Target, hemerythrin from Themiste dyscrita: GFPIPDPYCWDISFRTFYTIVDDEHKTLFNGILLLSQADNADHLNELRRCTGKHFLNEQQLMQASQYAGYAEHKKAHDDFIHKLDTWDGDVTYAKNWLVNHIKTIDFKYRGKI

Starting design, a minibinder of 63 residues: QTVAARLYARYELTPEIKASFERFLELKERGDEAGIRAFPSATLDFLKALYMAYEEMERAARQ

The site lay mostly on loops of the target. Target Phe17 was surrounded by binder Tyr11, from helix 1, and by Phe46, Ala49, Leu50 and Ala53, from helix 4. Binder Ala42 and Thr43, also in helix 4, met the target's C-terminal Gly111, Lys112 and Ile113, while the backbone of binder Tyr11 and Glu12 formed hydrogen bonds with target Arg110. All structures and outcomes described here were predicted by a model, and none was checked by experiment. Each variant was made from and compared with the baseline, the best design up to that point.

Variant 1 combined glutamate 12 to tryptophan, in a binder loop, with phenylalanine 46 to aspartate. It ranked far lower, and the complex could no longer be modelled reliably. Glu12 had rested against target Phe2 and Phe107, and Phe46 against target Phe17, Arg110 and Gly111. Burying a carboxylate in place of an aromatic ring is usually costly, but either substitution could have been responsible.

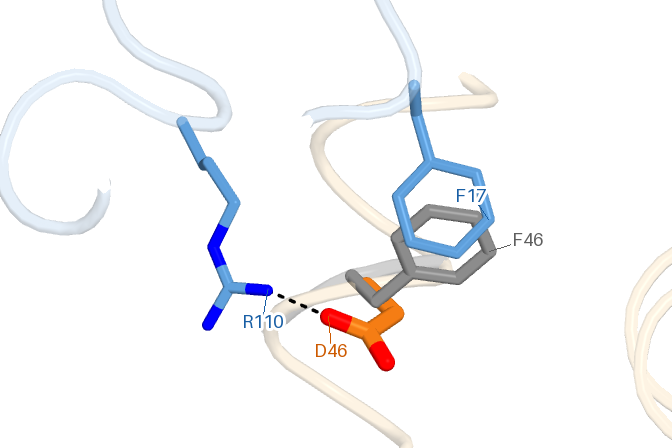
Phenylalanine 46 to aspartate near target Phe17 and Arg110, with the old binder laid onto the new pose; close-ups show the old side chain in gray, the new in orange and target residues in blue. Only one of the repeated predictions is pictured each time, with dashes for its possible hydrogen bonds; only those that persist from model to model count as bonds in the text.

Variant 2, phenylalanine 46 to tyrosine, ranked worse. The ring kept its target partners and also reached Tyr18, while binder Glu12 and Glu16 gained salt bridges to target Lys103 and Lys112, respectively. These gains did not explain the decline, which may have reflected the cost of placing a hydroxyl in a largely nonpolar contact.

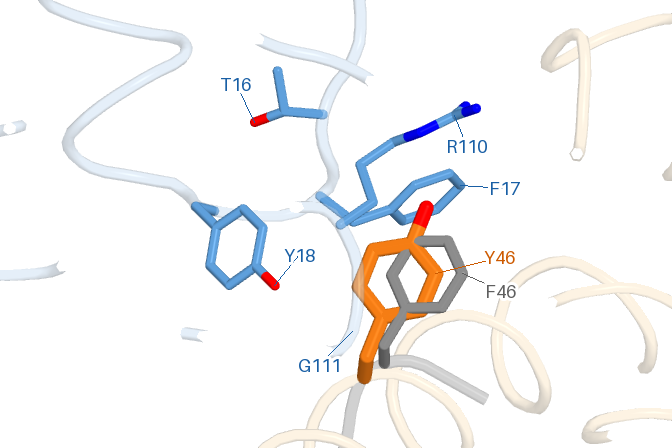
Phenylalanine 46 to tyrosine, with target Thr16, Phe17, Tyr18, Arg110 and Gly111.

With leucine 50 to tyrosine and alanine 53 to aspartate in variant 3, the modelled interface deteriorated sharply. The binder had no dependable placement. Both original side chains had touched target Phe17, so added bulk, added charge or both may have disrupted the hydrophobic surface around that ring.

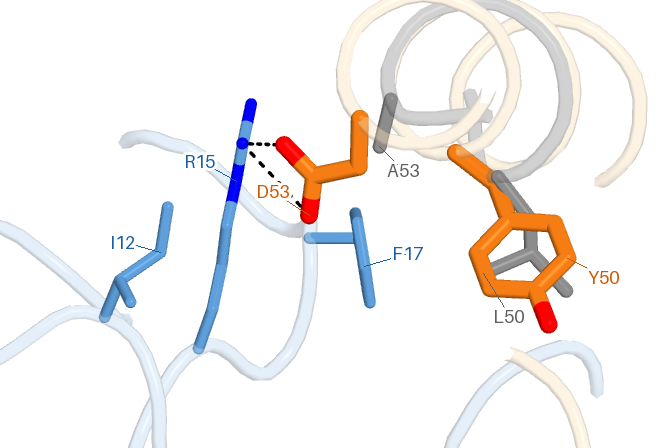
Leucine 50 to tyrosine and alanine 53 to aspartate, with target Ile12, Arg15 and Phe17.

Alanine 42 to lysine, in variant 4, was predicted to be advantageous and entered the baseline. Lysine retained alanine's contacts with target Lys112 and Ile113 and extended to Ser65. Its length probably let it cover more of this edge of the site, and no salt bridge was seen for it.

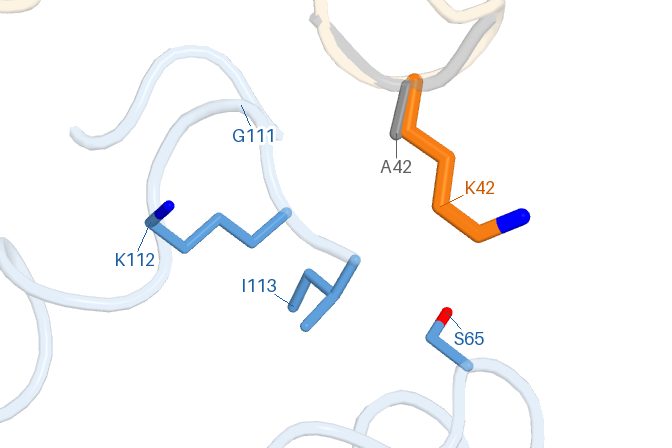
Alanine 42 to lysine, with target Ser65, Gly111, Lys112 and Ile113.

Variant 5 changed lysine 42 to asparagine and ranked slightly lower. The shorter side chain held target Ile113 but lost Ser65 and Lys112, consistent with a role for reach. Elsewhere, binder Arg10 picked up target Ser13, and binder Tyr11 lost contact with target Arg15.

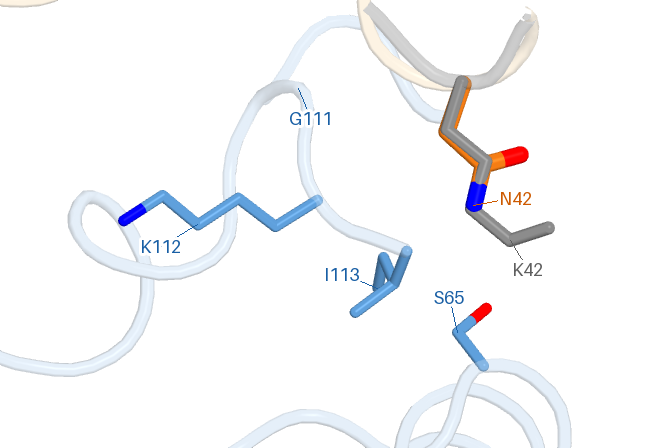
Lysine 42 to asparagine, with target Ser65, Gly111, Lys112 and Ile113.

In variant 6, arginine 10 to leucine improved the modelled interface and was carried forward alongside Lys42. The contact made by this helix 1 position shifted from target Ile12 to Ser13. A compact, uncharged side chain may have fitted more easily, although the exchange of partners alone did not account for the gain.

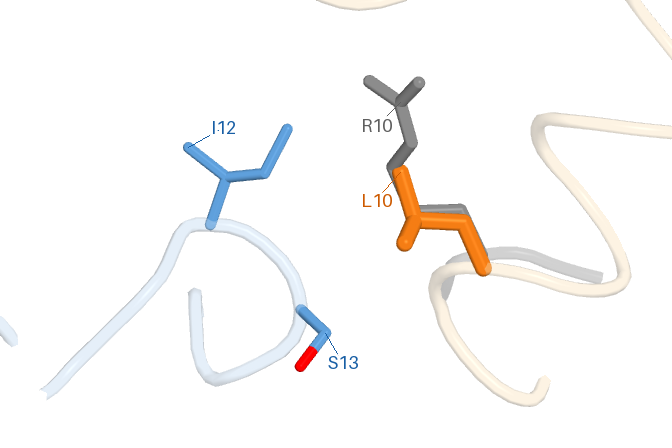
Arginine 10 to leucine, with target Ile12 and Ser13.

Glutamate 56 to tryptophan, in helix 4, left the ranking of variant 7 essentially unchanged and was not kept. Neither side chain made a persistent contact with the target, so the large ring apparently had nothing to grip. New interactions of binder Glu16 with target Lys112 and binder Ile17 with target Arg110 brought no net benefit.

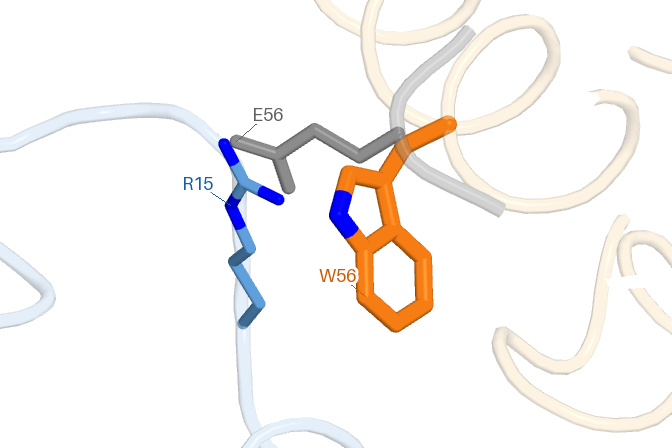
Glutamate 56 to tryptophan, with target Arg15.

Variant 8, leucine 50 to glutamine, was predicted to be severely damaging and yielded no reliable bound arrangement. Leucine had lain against target Phe17. Because glutamine is similar in size but polar, this single substitution suggested that the position needed hydrophobic character.

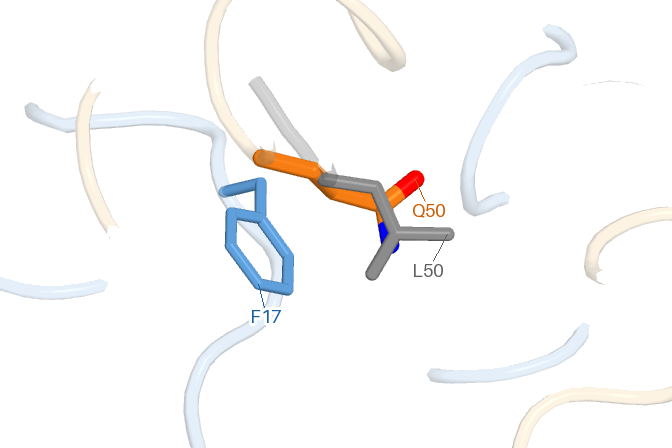
Leucine 50 to glutamine, with target Phe17.

Variant 9 paired leucine 13 to tryptophan, in a binder loop, with threonine 43 to tyrosine, and ranked far worse. Leu13 had only grazed target Arg110, and tryptophan found no lasting partner. Thr43 had been hydrogen-bonded to the backbone of target Gly111, whereas tyrosine merely leaned on that residue. Among other rearrangements, binder Tyr11 lost its backbone hydrogen bond to target Arg110, and binder Leu10 left target Ser13. The lost hydrogen bonds offered a plausible cause, but the effects of the two substitutions could not be separated.

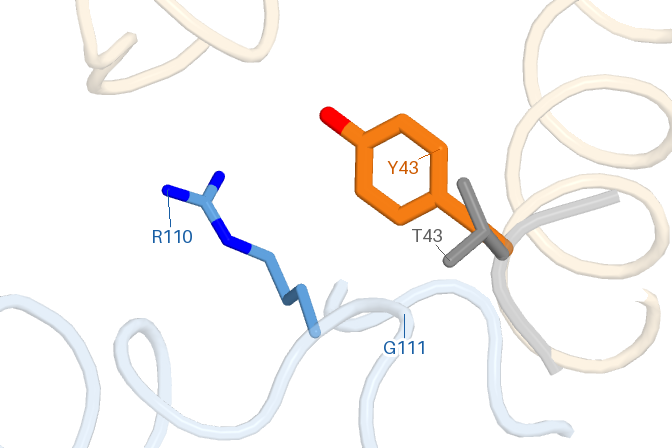
Threonine 43 to tyrosine, with target Arg110 and Gly111.

Alanine 53 to glycine was predicted to be tolerated in variant 10, which ranked about level with the baseline and did not replace it. Without the methyl group that had met target Phe17, the residue only brushed that ring and Arg15. Gains elsewhere, including a salt bridge from binder Glu56 to target Arg15, may have compensated.

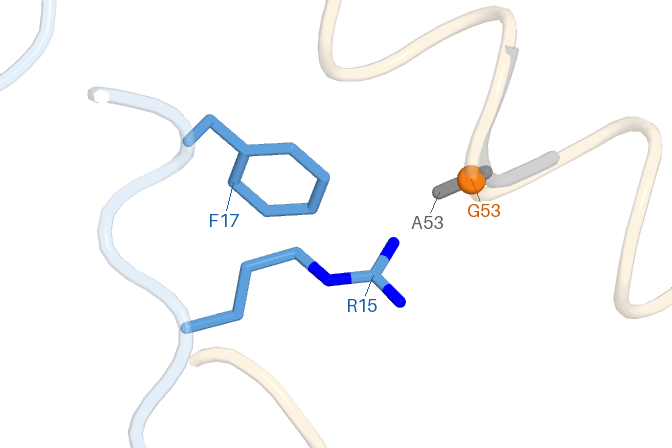
Alanine 53 to glycine, with target Arg15 and Phe17.

Variant 11 carried glutamate 12 to tryptophan and phenylalanine 46 to serine. It ranked far lower, and the binder's position became uncertain. Serine is uncharged, so the charge of aspartate was not needed for a collapse like that of variant 1. Both variants removed a ring from beside target Phe17 and put tryptophan where glutamate had met target Phe2 and Phe107, leaving the cause unresolved.

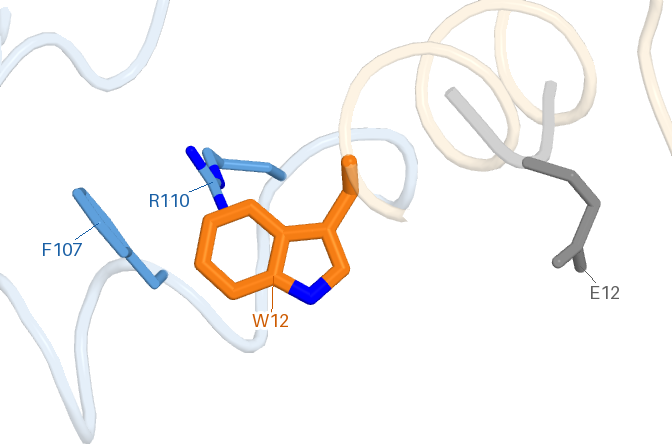
Glutamate 12 to tryptophan near target Phe107 and Arg110, with the old binder laid onto the new pose.

When lysine 42 to aspartate accompanied aspartate 45 to isoleucine in variant 12, the modelled interface deteriorated. Asp42 still touched target Lys112 and Ile113 but no longer reached Ser65. Position 45, also in helix 4, had no regular target partner in either form. The contacts thus pointed to the shortened, oppositely charged residue 42, without excluding an effect of Ile45.

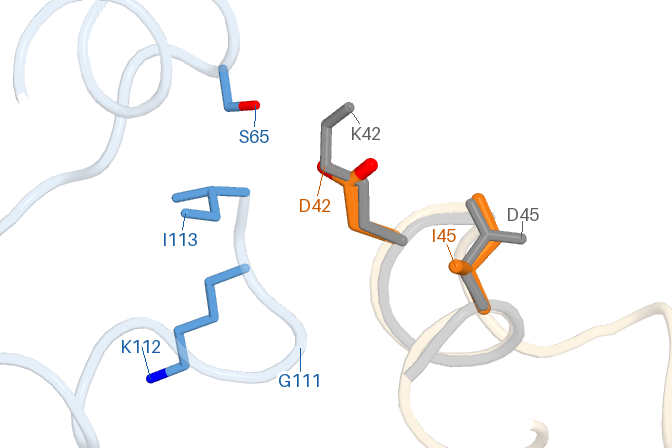
Lysine 42 to aspartate and aspartate 45 to isoleucine, with target Ser65, Gly111, Lys112 and Ile113.

Variant 13, lysine 42 to tyrosine, ranked lower. The ring reached target Ser65 and Ile113 but gave up Lys112. Of the residues tried here, only lysine spanned Ser65, Lys112 and Ile113 together, which suggested that flexibility mattered as well as length.

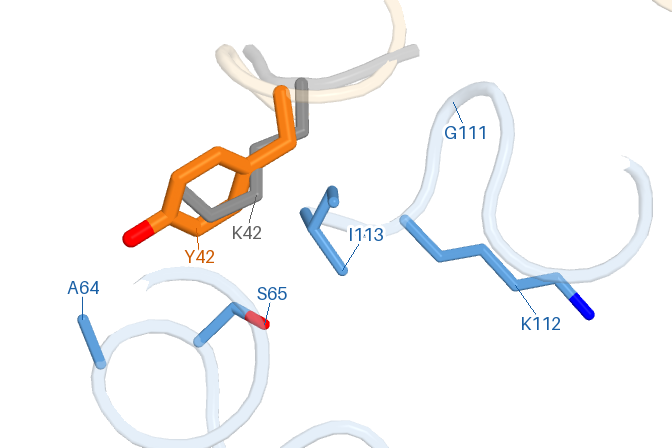
Lysine 42 to tyrosine, with target Ala64, Ser65, Gly111, Lys112 and Ile113.

Tyrosine 11 to leucine was predicted to be damaging in variant 14. The backbone hydrogen bond to target Arg110 and the contact with Phe17 survived, but the side chain traded target Arg15 for Ser13. An aromatic ring offers a flat face to both arginine and phenylalanine, which branched leucine probably could not reproduce.

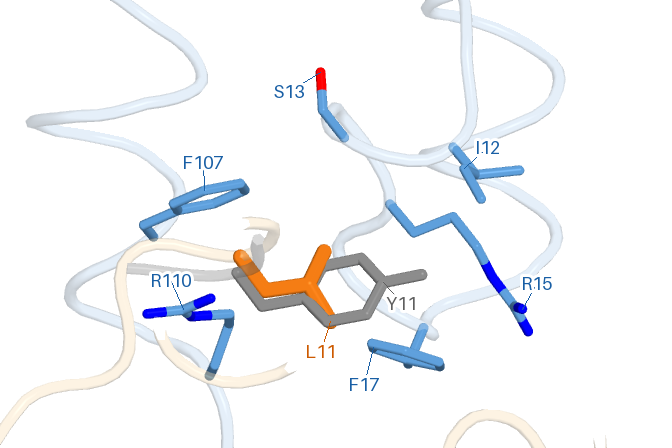
Tyrosine 11 to leucine, with target Ile12, Ser13, Arg15, Phe17, Phe107 and Arg110.

Variant 15 changed tyrosine 11 to phenylalanine, ranked slightly higher and became the baseline. Phenylalanine preserved the interactions with target Arg15, Phe17 and Arg110 and added a contact with Ile12. The hydroxyl therefore appeared dispensable, and a less polar ring may have suited the nearby isoleucine a little better.

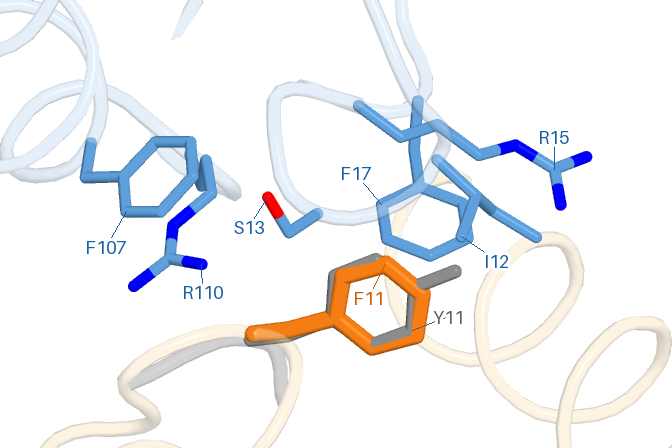
Tyrosine 11 to phenylalanine, with target Ile12, Ser13, Arg15, Phe17, Phe107 and Arg110.

With phenylalanine 11 to tryptophan, variant 16 ranked about the same, so Phe11 stayed in the baseline. Tryptophan kept the existing interactions, touched target Ser13 and formed a hydrogen bond to the backbone of target Ile12, presumably through its indole NH. The contacts did not reveal why these additions gave no advantage.

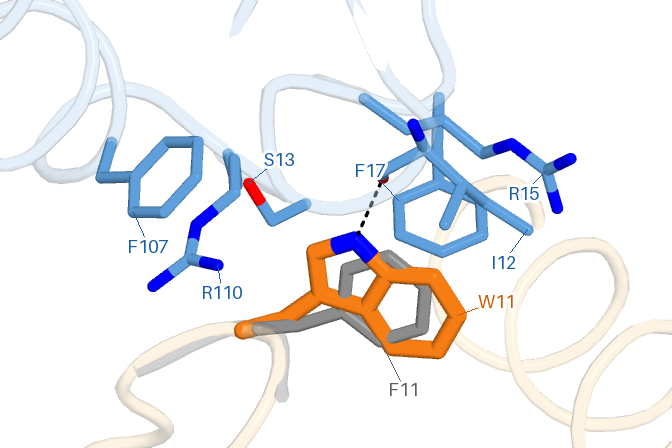
Phenylalanine 11 to tryptophan, with target Ile12, Ser13, Arg15, Phe17, Phe107 and Arg110.

Variant 17 combined phenylalanine 11 to tryptophan with threonine 43 to glutamine. It ranked better, and both substitutions were retained. Trp11 made the same contacts as in variant 16. Gln43 kept the backbone-to-backbone hydrogen bond with target Gly111 but lacked threonine's additional bond to that residue. Since tryptophan alone had been neutral, glutamine appeared to supply the gain, at least in the presence of Trp11, although its contacts did not show how.

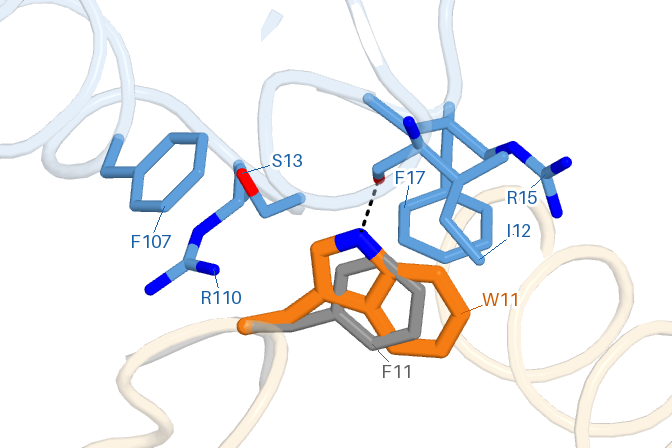
Phenylalanine 11 to tryptophan in variant 17, with target Ile12, Ser13, Arg15, Phe17, Phe107 and Arg110.

Variant 17 was the best design overall. It differed from the start by arginine 10 to leucine, tyrosine 11 to tryptophan, alanine 42 to lysine and threonine 43 to glutamine. It ranked far higher than the starting design, and its interface was predicted with confidence.

Final sequence: QTVAARLYALWELTPEIKASFERFLELKERGDEAGIRAFPSKQLDFLKALYMAYEEMERAARQ

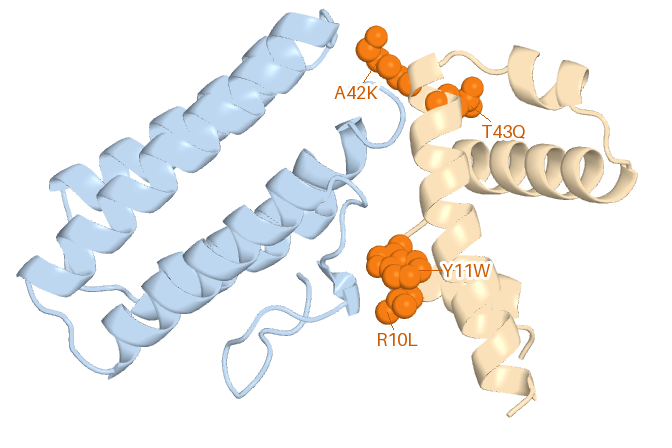
The final complex, with the target in pale blue, the binder in pale orange and the side chains that differ from the start as orange spheres.

Taken together, the predictions favored a binder that enclosed target Phe17 in nonpolar side chains: an aromatic residue at position 11, phenylalanine at 46 and leucine at 50, supported by small residues at 49 and 53. The favored designs kept backbone hydrogen bonds from binder positions 11 and 12 to target Arg110, and from position 43 to target Gly111. Around this core, the predictions preferred leucine at 10, a long, flexible lysine at 42, and glutamine at 43 when paired with Trp11. They disfavored added polarity at 46 or 50, leucine in place of the ring at 11, and short or aromatic residues at 42. Tryptophan at 12 or 13, tyrosine at 43 or 50 and aspartate at 53 also warranted caution, although each appeared only in poorly ranked double substitutions.